Q: What is the starting design, and how does it sit on its target?

A: It is a 67-residue minibinder for CD209 antigen-like protein B from oysters (Ostreidae), possibly one domain of that protein.

Target: MSIAALFMMLVIAQTSQGFSWVRGNRVCPRGWNLYGRHCYLFSKEKVNLKDAISKCADAVGSGRLAEVGGYREEKWLELQIKLRGMHDGVWMGASDILKENKFLKLSNARKIKYTNWNKGEPNNASKKEHCVEWVGNGKWNDNSCGKKNFFVCEHV

Starting binder: EVSLKKHIIRFLKELSQLIEIVKEHIKENGGDDEEFKEAAKNALIAPIIRFIIVILIDEEEQEEKKQ

Predicted structure:
């Protein structure tokens, strides 16, 4: 085990509120929904991206905007969003504000790999659209970070 | 509405926790561990970049409100 891995484990332990990790079984905090090895919270309110980041961190100690790592996670999230009636945009944890068209995960600033862009997106038509949202057809769009959207939090 | 102040406080708390981890390692093992030094540098980069991203998002939001 590398010292870097030990650092990451200690930081996670210091900021984690979930004893569920200690027991070896994944159990989500009250009001959160389990999928795979992660817990998700679906917002009831619409806020801009900056406020969504803070609300996820306030909800649990390591809470963050959801970051989509693959097709199966994407489809589950799309279904949950649809079933909950979260229309007109839902924030996720990615942005290209540091460099246009280079979308980074908000949690660690690494480039996203999995994408589900709507046809024609991201389109470079506006230098003000740096934040990523699910839209009504379940695909992704880039939009102004100031738009008020629902959001999805993830707890790892 | 959550202010940039809350993000600043969260960032400073995260840095303080990392600093305490570094201080405990040096106390127990000395300051000459190059592998630990490199790991500590890498652990600090992510929260700094994440905080810069938040600041830039806030700046864009303020510019949009002027329009």
């Amino acid at each position: 085990m590398s010292i870097a891995a030990l650092f990451m484990m200690l930081v996670i332990a210091q900021t984690s509120q979930g004893f569920s990790w200690v027991r070896g079984n994944r159990v989500c905090p009250r009001g959160w929904n389990l999928y795979g090895r992660h817990c998700y919270l679906f917002s009831k309110e619409k806020v801009n991206l900056k406020d969504a980041i803070s609300k996820c961190a306030d909800a649990v100690g390591s809470g963050r905007l959801a970051e989509v790592g693959g097709y199966r996670e994407e489809k589950w999230l799309e279904l949950q969003i649809k079933l909950r009636g979260m229309h007109d945009g839902v924030w996720m944890g990615a942005s290209d504000i540091l460099k246009e068209n280079k979308f980074l995960k908000l949690s660690n600033a690494r480039k996203i790999k999995y994408t589900n862009w709507n046809k024609g997106e991201p389109n470079n038509a506006s230098k003000k659209e740096h934040c990523v949202e699910w839209v009504g057809n379940g695909k992704w769009n880039d939009n102004s970070c100031g738009k008020k959207n629902f959001f999805v939090c993830e707890h790892v | 509405e959550v202010s940039l102040k809350k993000h600043i406080i969260r960032f400073l708390k995260e840095l303080s926790q990392l600093i305490e981890i570094v201080k405990e390692h040096i106390k127990e093992n000395g300051g000459d561990d190059e592998e630990f030094k490199e790991a500590a540098k890498n652990a600090l980069i992510a929260p700094i970049i994440r905080f810069i991203i938040v600041i830039l998002i806030d700046e864009e939001e303020q510019e949009e409100k002027k329009q």

It has no reliable placement on the target. All structures and binding changes here are computed, not measured in a lab.

Q: Is complex formation favoured or disfavoured by V to I at binder position 2?

A: Neither, by prediction. This slightly enlarges a loop side chain, but the binder still finds no settled position. The starting design remains the reference.

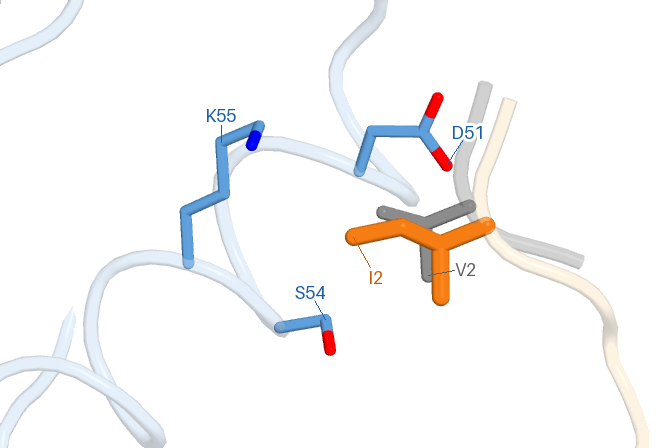
V to I at position 2 near target D51, S54 and K55, with the old side chain gray, the new one orange and target residues blue. Each close-up shows one of several predicted models, with close polar atoms joined by dashes; the text goes by what most predictions agree on, which may be fewer bonds.

Q: Does E to A at position 63 damage binding?

A: It doesn't; predicted binding is stable. Removing this charge from the second helix leaves the placement uncertain, and the reference stands.

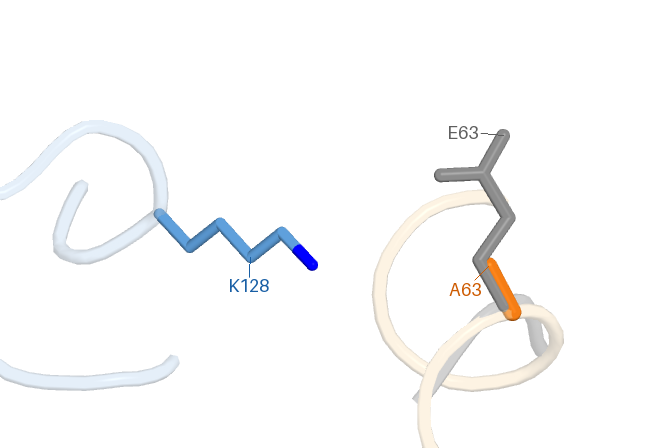
E to A at position 63, with target K128.

Q: Before I order I to L at position 57, does it hurt binding?

A: No, it is predicted to be essentially neutral and is not kept. This reshapes a hydrophobic side chain in the second helix, but neither version docks convincingly.

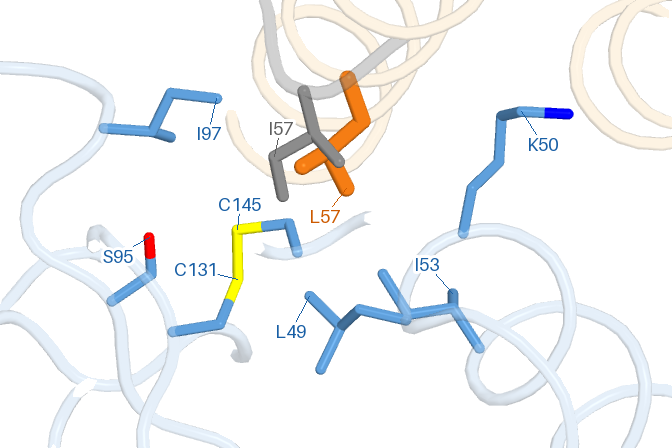
I to L at position 57, with target L49, K50, I97 and C145.

Q: Is the candidate with I to A at position 19 a tighter or looser binder?

A: Far tighter, as modelled, and it becomes the reference. The binder now docks, yet A19, in the first helix, makes no consistent target contact. The effect is presumably indirect, perhaps through how the helices pack together.

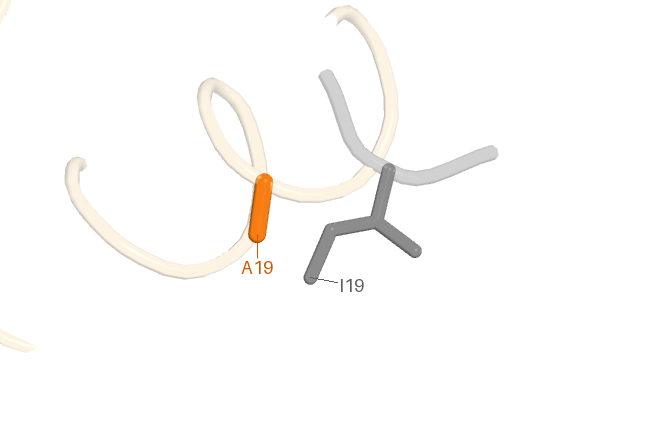
I to A at position 19, with no target residue near enough to draw.

Q: Does S to P at position 3 favour or disfavour the complex?

A: It is predicted to favour it, and joins A19 in the reference. Neither residue holds a contact with the target. Proline may help by stiffening the loop before the first helix.

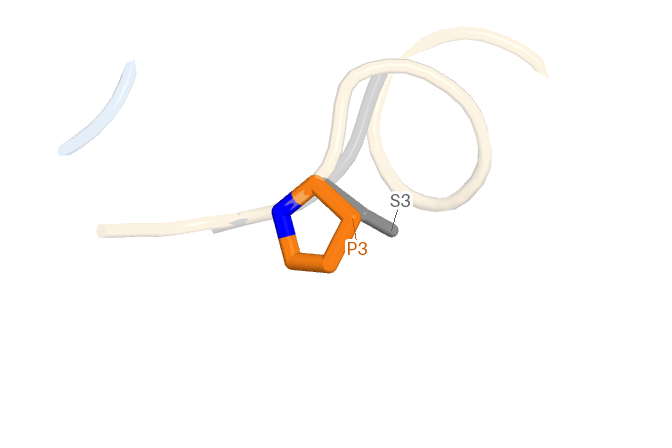
S to P at position 3, with no target residue close enough to show.

Q: Assess whether K to E at position 6 damages binding.

A: It does; predicted binding suffers, so K6 stays. From the first helix, it forms a salt bridge with target D58. Glutamate puts a negative charge beside that aspartate, probably turning attraction into repulsion.

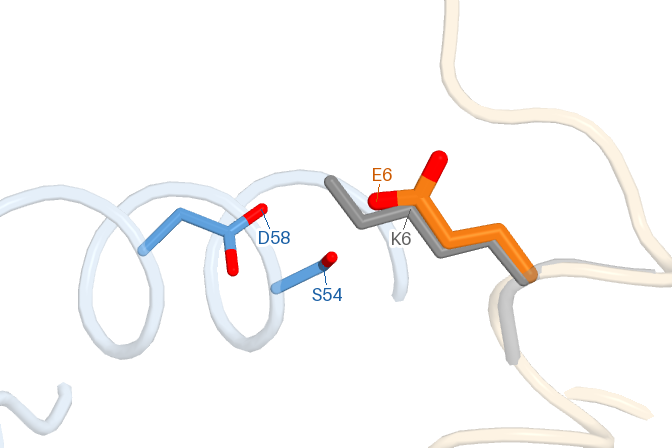
K to E at position 6, with target S54 and D58.

Q: Would I to S at position 57 hurt binding?

A: Yes, predicted binding suffers greatly. I57 nestles against target N48, K50, C145 and G146, whereas serine reaches only K50. Binder I53 trades target I97 for L106, and binder E60 gains hydrogen bonds to target S144 and the G146 backbone. These apparently cannot replace the lost hydrophobic bulk, and I57 stays.

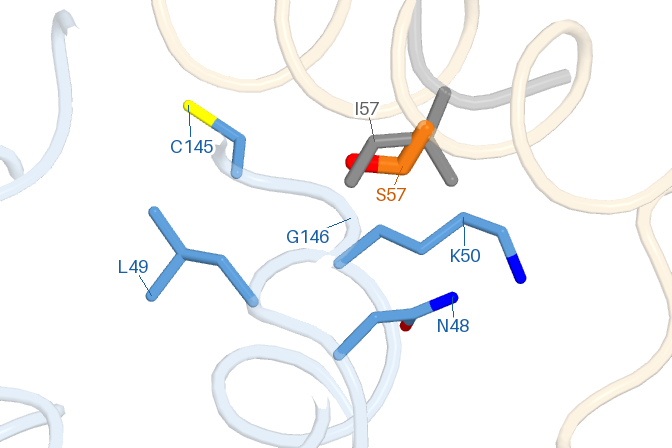
I to S at position 57, with target N48, K50, C145 and G146.

Q: Is I to T at position 52 tighter or looser than the reference?

A: Neither; predicted affinity matches, and the reference is unchanged. Threonine, branched like isoleucine, still rests on target I97 from the second helix, while binder I49 gains contact with target A109.

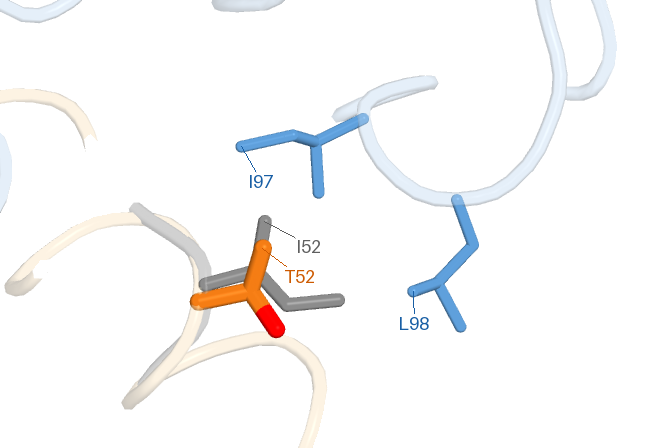
I to T at position 52, with target I97 and L98 and the old binder laid onto the new pose.

Q: Is the complex favoured by E to N at position 1 together with A to L at 46?

A: It is strongly disfavoured in the prediction, and both are dropped. Loop residue E1 only grazes target D51 and K148, while A46, in the second helix, sits against target N108. The candidate loses its defined placement. Crowding by leucine is plausible, but this pair cannot separate the effects.

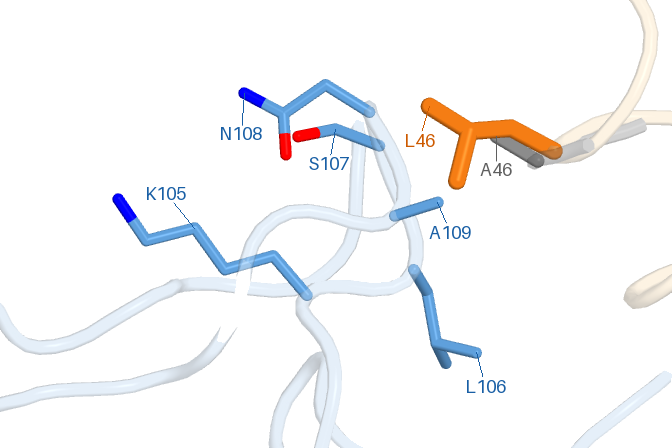
A to L at position 46, overlaid on the earlier pose, with target S107, N108 and A109.

Q: Does E to Q at position 60 damage binding?

A: It does, severely by prediction, so E60 stays. This second-helix glutamate just brushes target S144 and G146; glutamine instead hydrogen-bonds to the target K128 backbone. Binder H7, I45 and I49 lose their contacts with target D51, A109 and L98, respectively, while binder H7, R10 and I21 gain packing on target S54, A57 and V11. The interface seems to shift, though why losing this charge shifts it is unclear.

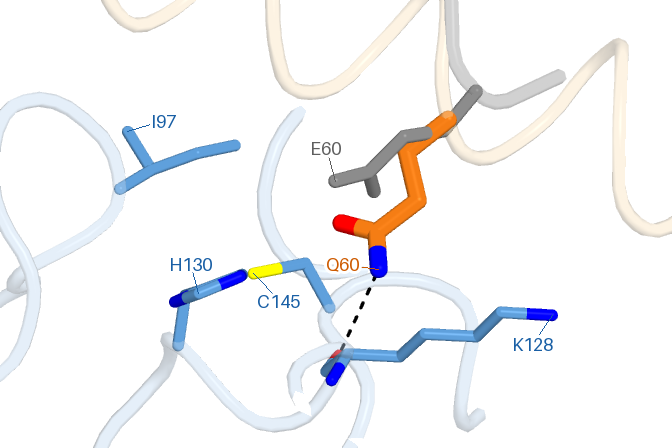
E to Q at position 60, with target K128, H130 and C145 and the old binder laid onto the new pose.

Q: Before I order K to M at position 13 with I to T at 52, do they hurt binding?

A: No, the pair is predicted to be about neutral and is not adopted. Position 13, in the first helix, has no lasting target contact either way. T52 again keeps target I97, and binder I49 again picks up target A109.

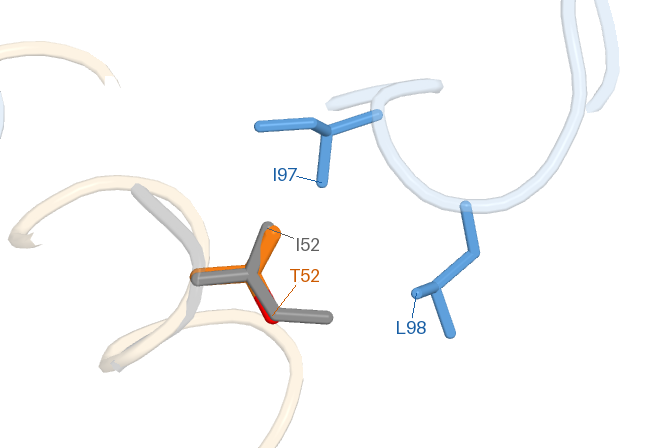
I to T at position 52, with target I97 and L98.

Q: Is the candidate with A to N at position 46 tighter or looser?

A: Far looser, as computed, so alanine stays. Its contact with target N108 gives way to an undetermined placement. Asparagine is polar and leucine hydrophobic, but both are larger than alanine, suggesting limited room.

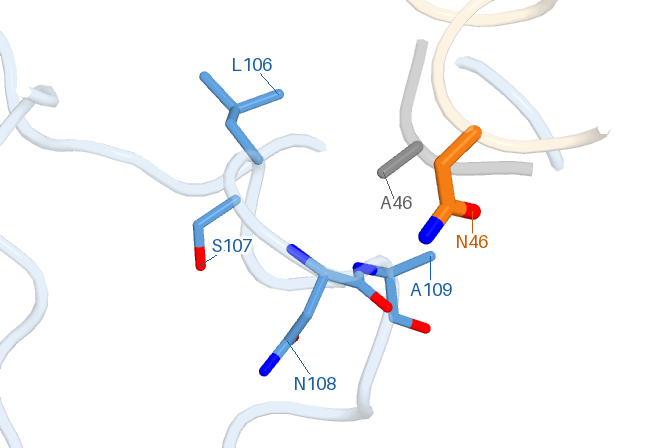
A to N at position 46, overlaid on the earlier pose, with target S107, N108 and A109.

Q: On the current reference, does E to A at position 63 favour or disfavour the complex?

A: Neither; predicted formation is unaffected, and E63 stays. Even with the binder docked, neither side chain regularly reaches the target.

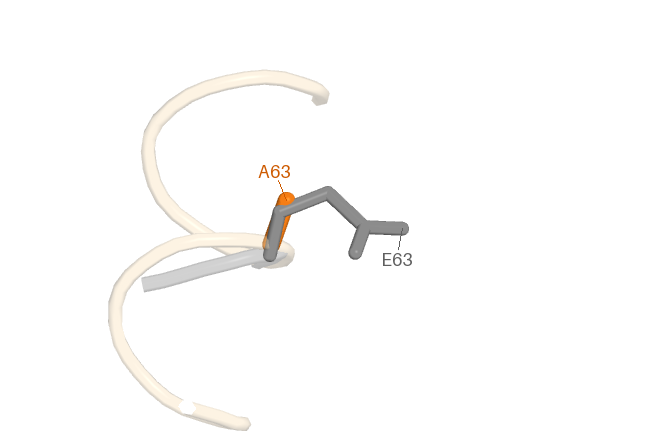
E to A at position 63, with the old binder laid onto the new pose and no target residue in range.

Q: Assess whether R to I at position 50 damages binding.

A: It does; modelled binding suffers, and R50 stays. This second-helix arginine lies against target I53 and hydrogen-bonds to the target L106 backbone. Isoleucine keeps the packing but cannot make that bond, a likely cause. Binder L56 also loses target I97.

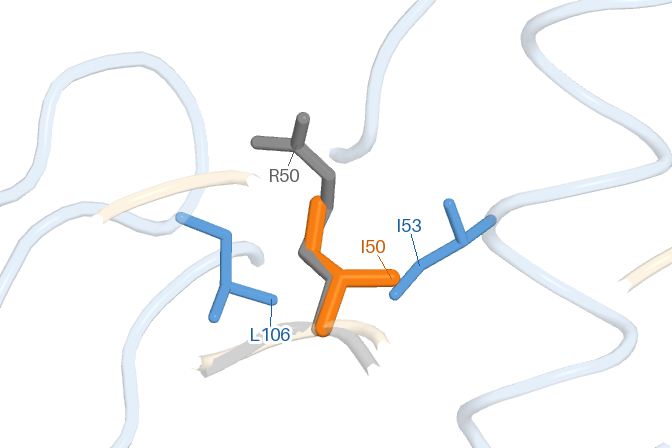
R to I at position 50, with target I53 and L106 and the old binder laid onto the new pose.

Q: Would A to L at position 46 hurt binding on its own?

A: Yes, predicted binding falls sharply, and it is discarded. The fit against target N108 is lost along with any dependable docking. Leucine thus suffices without the position 1 mutation, supporting the inference that space is tight.

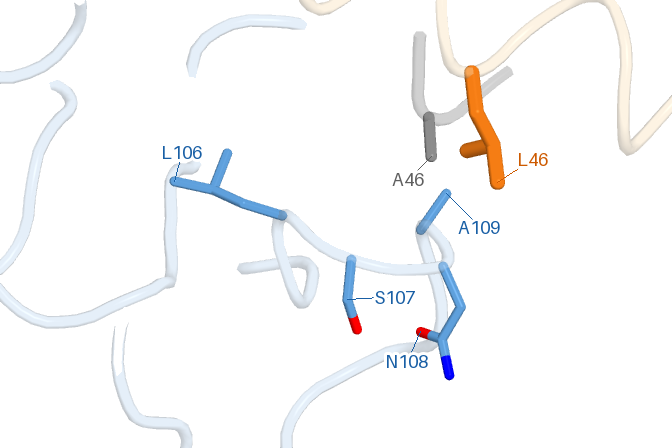
A to L at position 46, overlaid on the earlier pose, with target L106, S107, N108 and A109.

Q: Is V to N at position 2 with H to Q at 7 tighter or looser?

A: Much looser, by prediction, and neither is kept. V2 touches target D51 and S54, its backbone hydrogen-bonding to D51. H7, in the first helix, leans on target K50 and also hydrogen-bonds to D51. The candidate has no settled placement, and either mutation could be responsible.

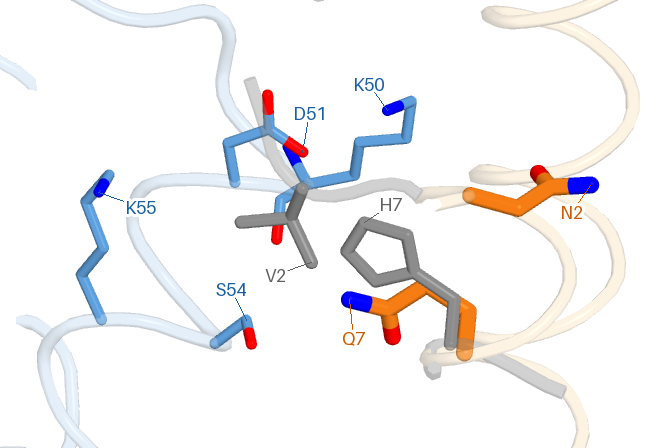
V to N at position 2 and H to Q at 7, overlaid on the earlier pose, with target K50, D51, S54 and K55.

Q: Is the complex favoured by I to L at position 52 with V to T at 54?

A: It is predicted to be strongly disfavoured, so the reference stands. Where I52 presses on target I97, leucine only skims I97 and L98. Threonine keeps valine's contact with target K50 but adds a hydroxyl to that face of the second helix. Altered shape at 52, polarity at 54, or both may be responsible.

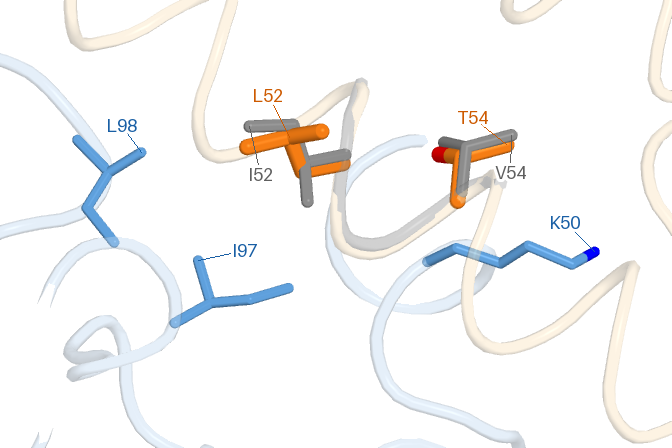
I to L at position 52 and V to T at 54, with target K50, I97 and L98.

Q: Does V to I at position 2 with P to I at 47 damage binding?

A: It doesn't; predicted binding improves, and both enter the reference. I2 keeps the backbone hydrogen bond and packing with target D51, and touches target K55 instead of S54. Position 47 has no persistent target contact either way, but removing proline may regularise the second helix. Neither mutation can be credited alone.

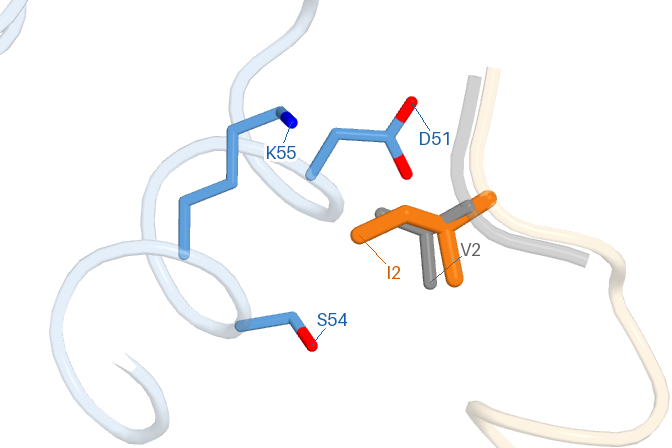
V to I at position 2, with target D51, S54 and K55.

Q: Which design is best overall?

A: That candidate, carrying I2, P3, A19 and I47. It is predicted to bind far better than the start, with a well-defined interface.

Final binder: EIPLKKHIIRFLKELSQLAEIVKEHIKENGGDDEEFKEAAKNALIAIIIRFIIVILIDEEEQEEKKQ

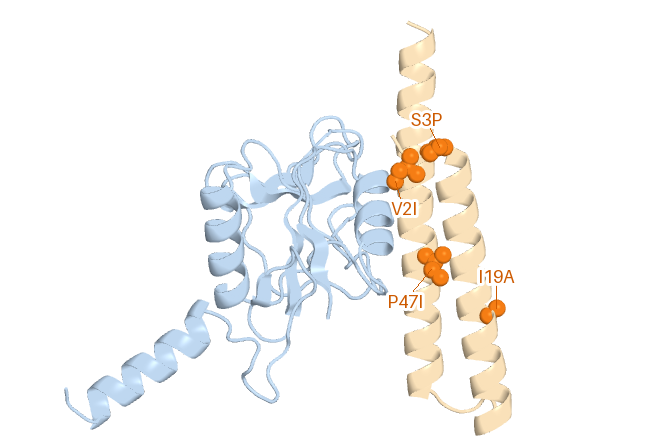
The final complex, with the target pale blue, the binder pale orange and side chains that differ from the start as orange spheres.

Q: What does this target want from a binder?

A: The predictions favour a largely hydrophobic second-helix face. Binder I45, I49, I52, I53 and L56 cover target A109, L98, L104, I97 and L49, with V54 against target K50. Position 57 needs hydrophobic bulk, 46 a side chain as small as alanine beside target N108, and 50 an arginine reaching the target L106 backbone. Threonine is tolerated at 52.

Near the binder's N-terminus, they favour positive K6 and R10 facing target D58, with I2 and H7 at target D51. Away from the contacts, they favour P3 and A19, and I47 in combination with I2.

They argue against enlarging 46, a negative charge at 6, serine at 57, isoleucine at 50 and glutamine at 60, and against pairing N2 with Q7 or L52 with T54.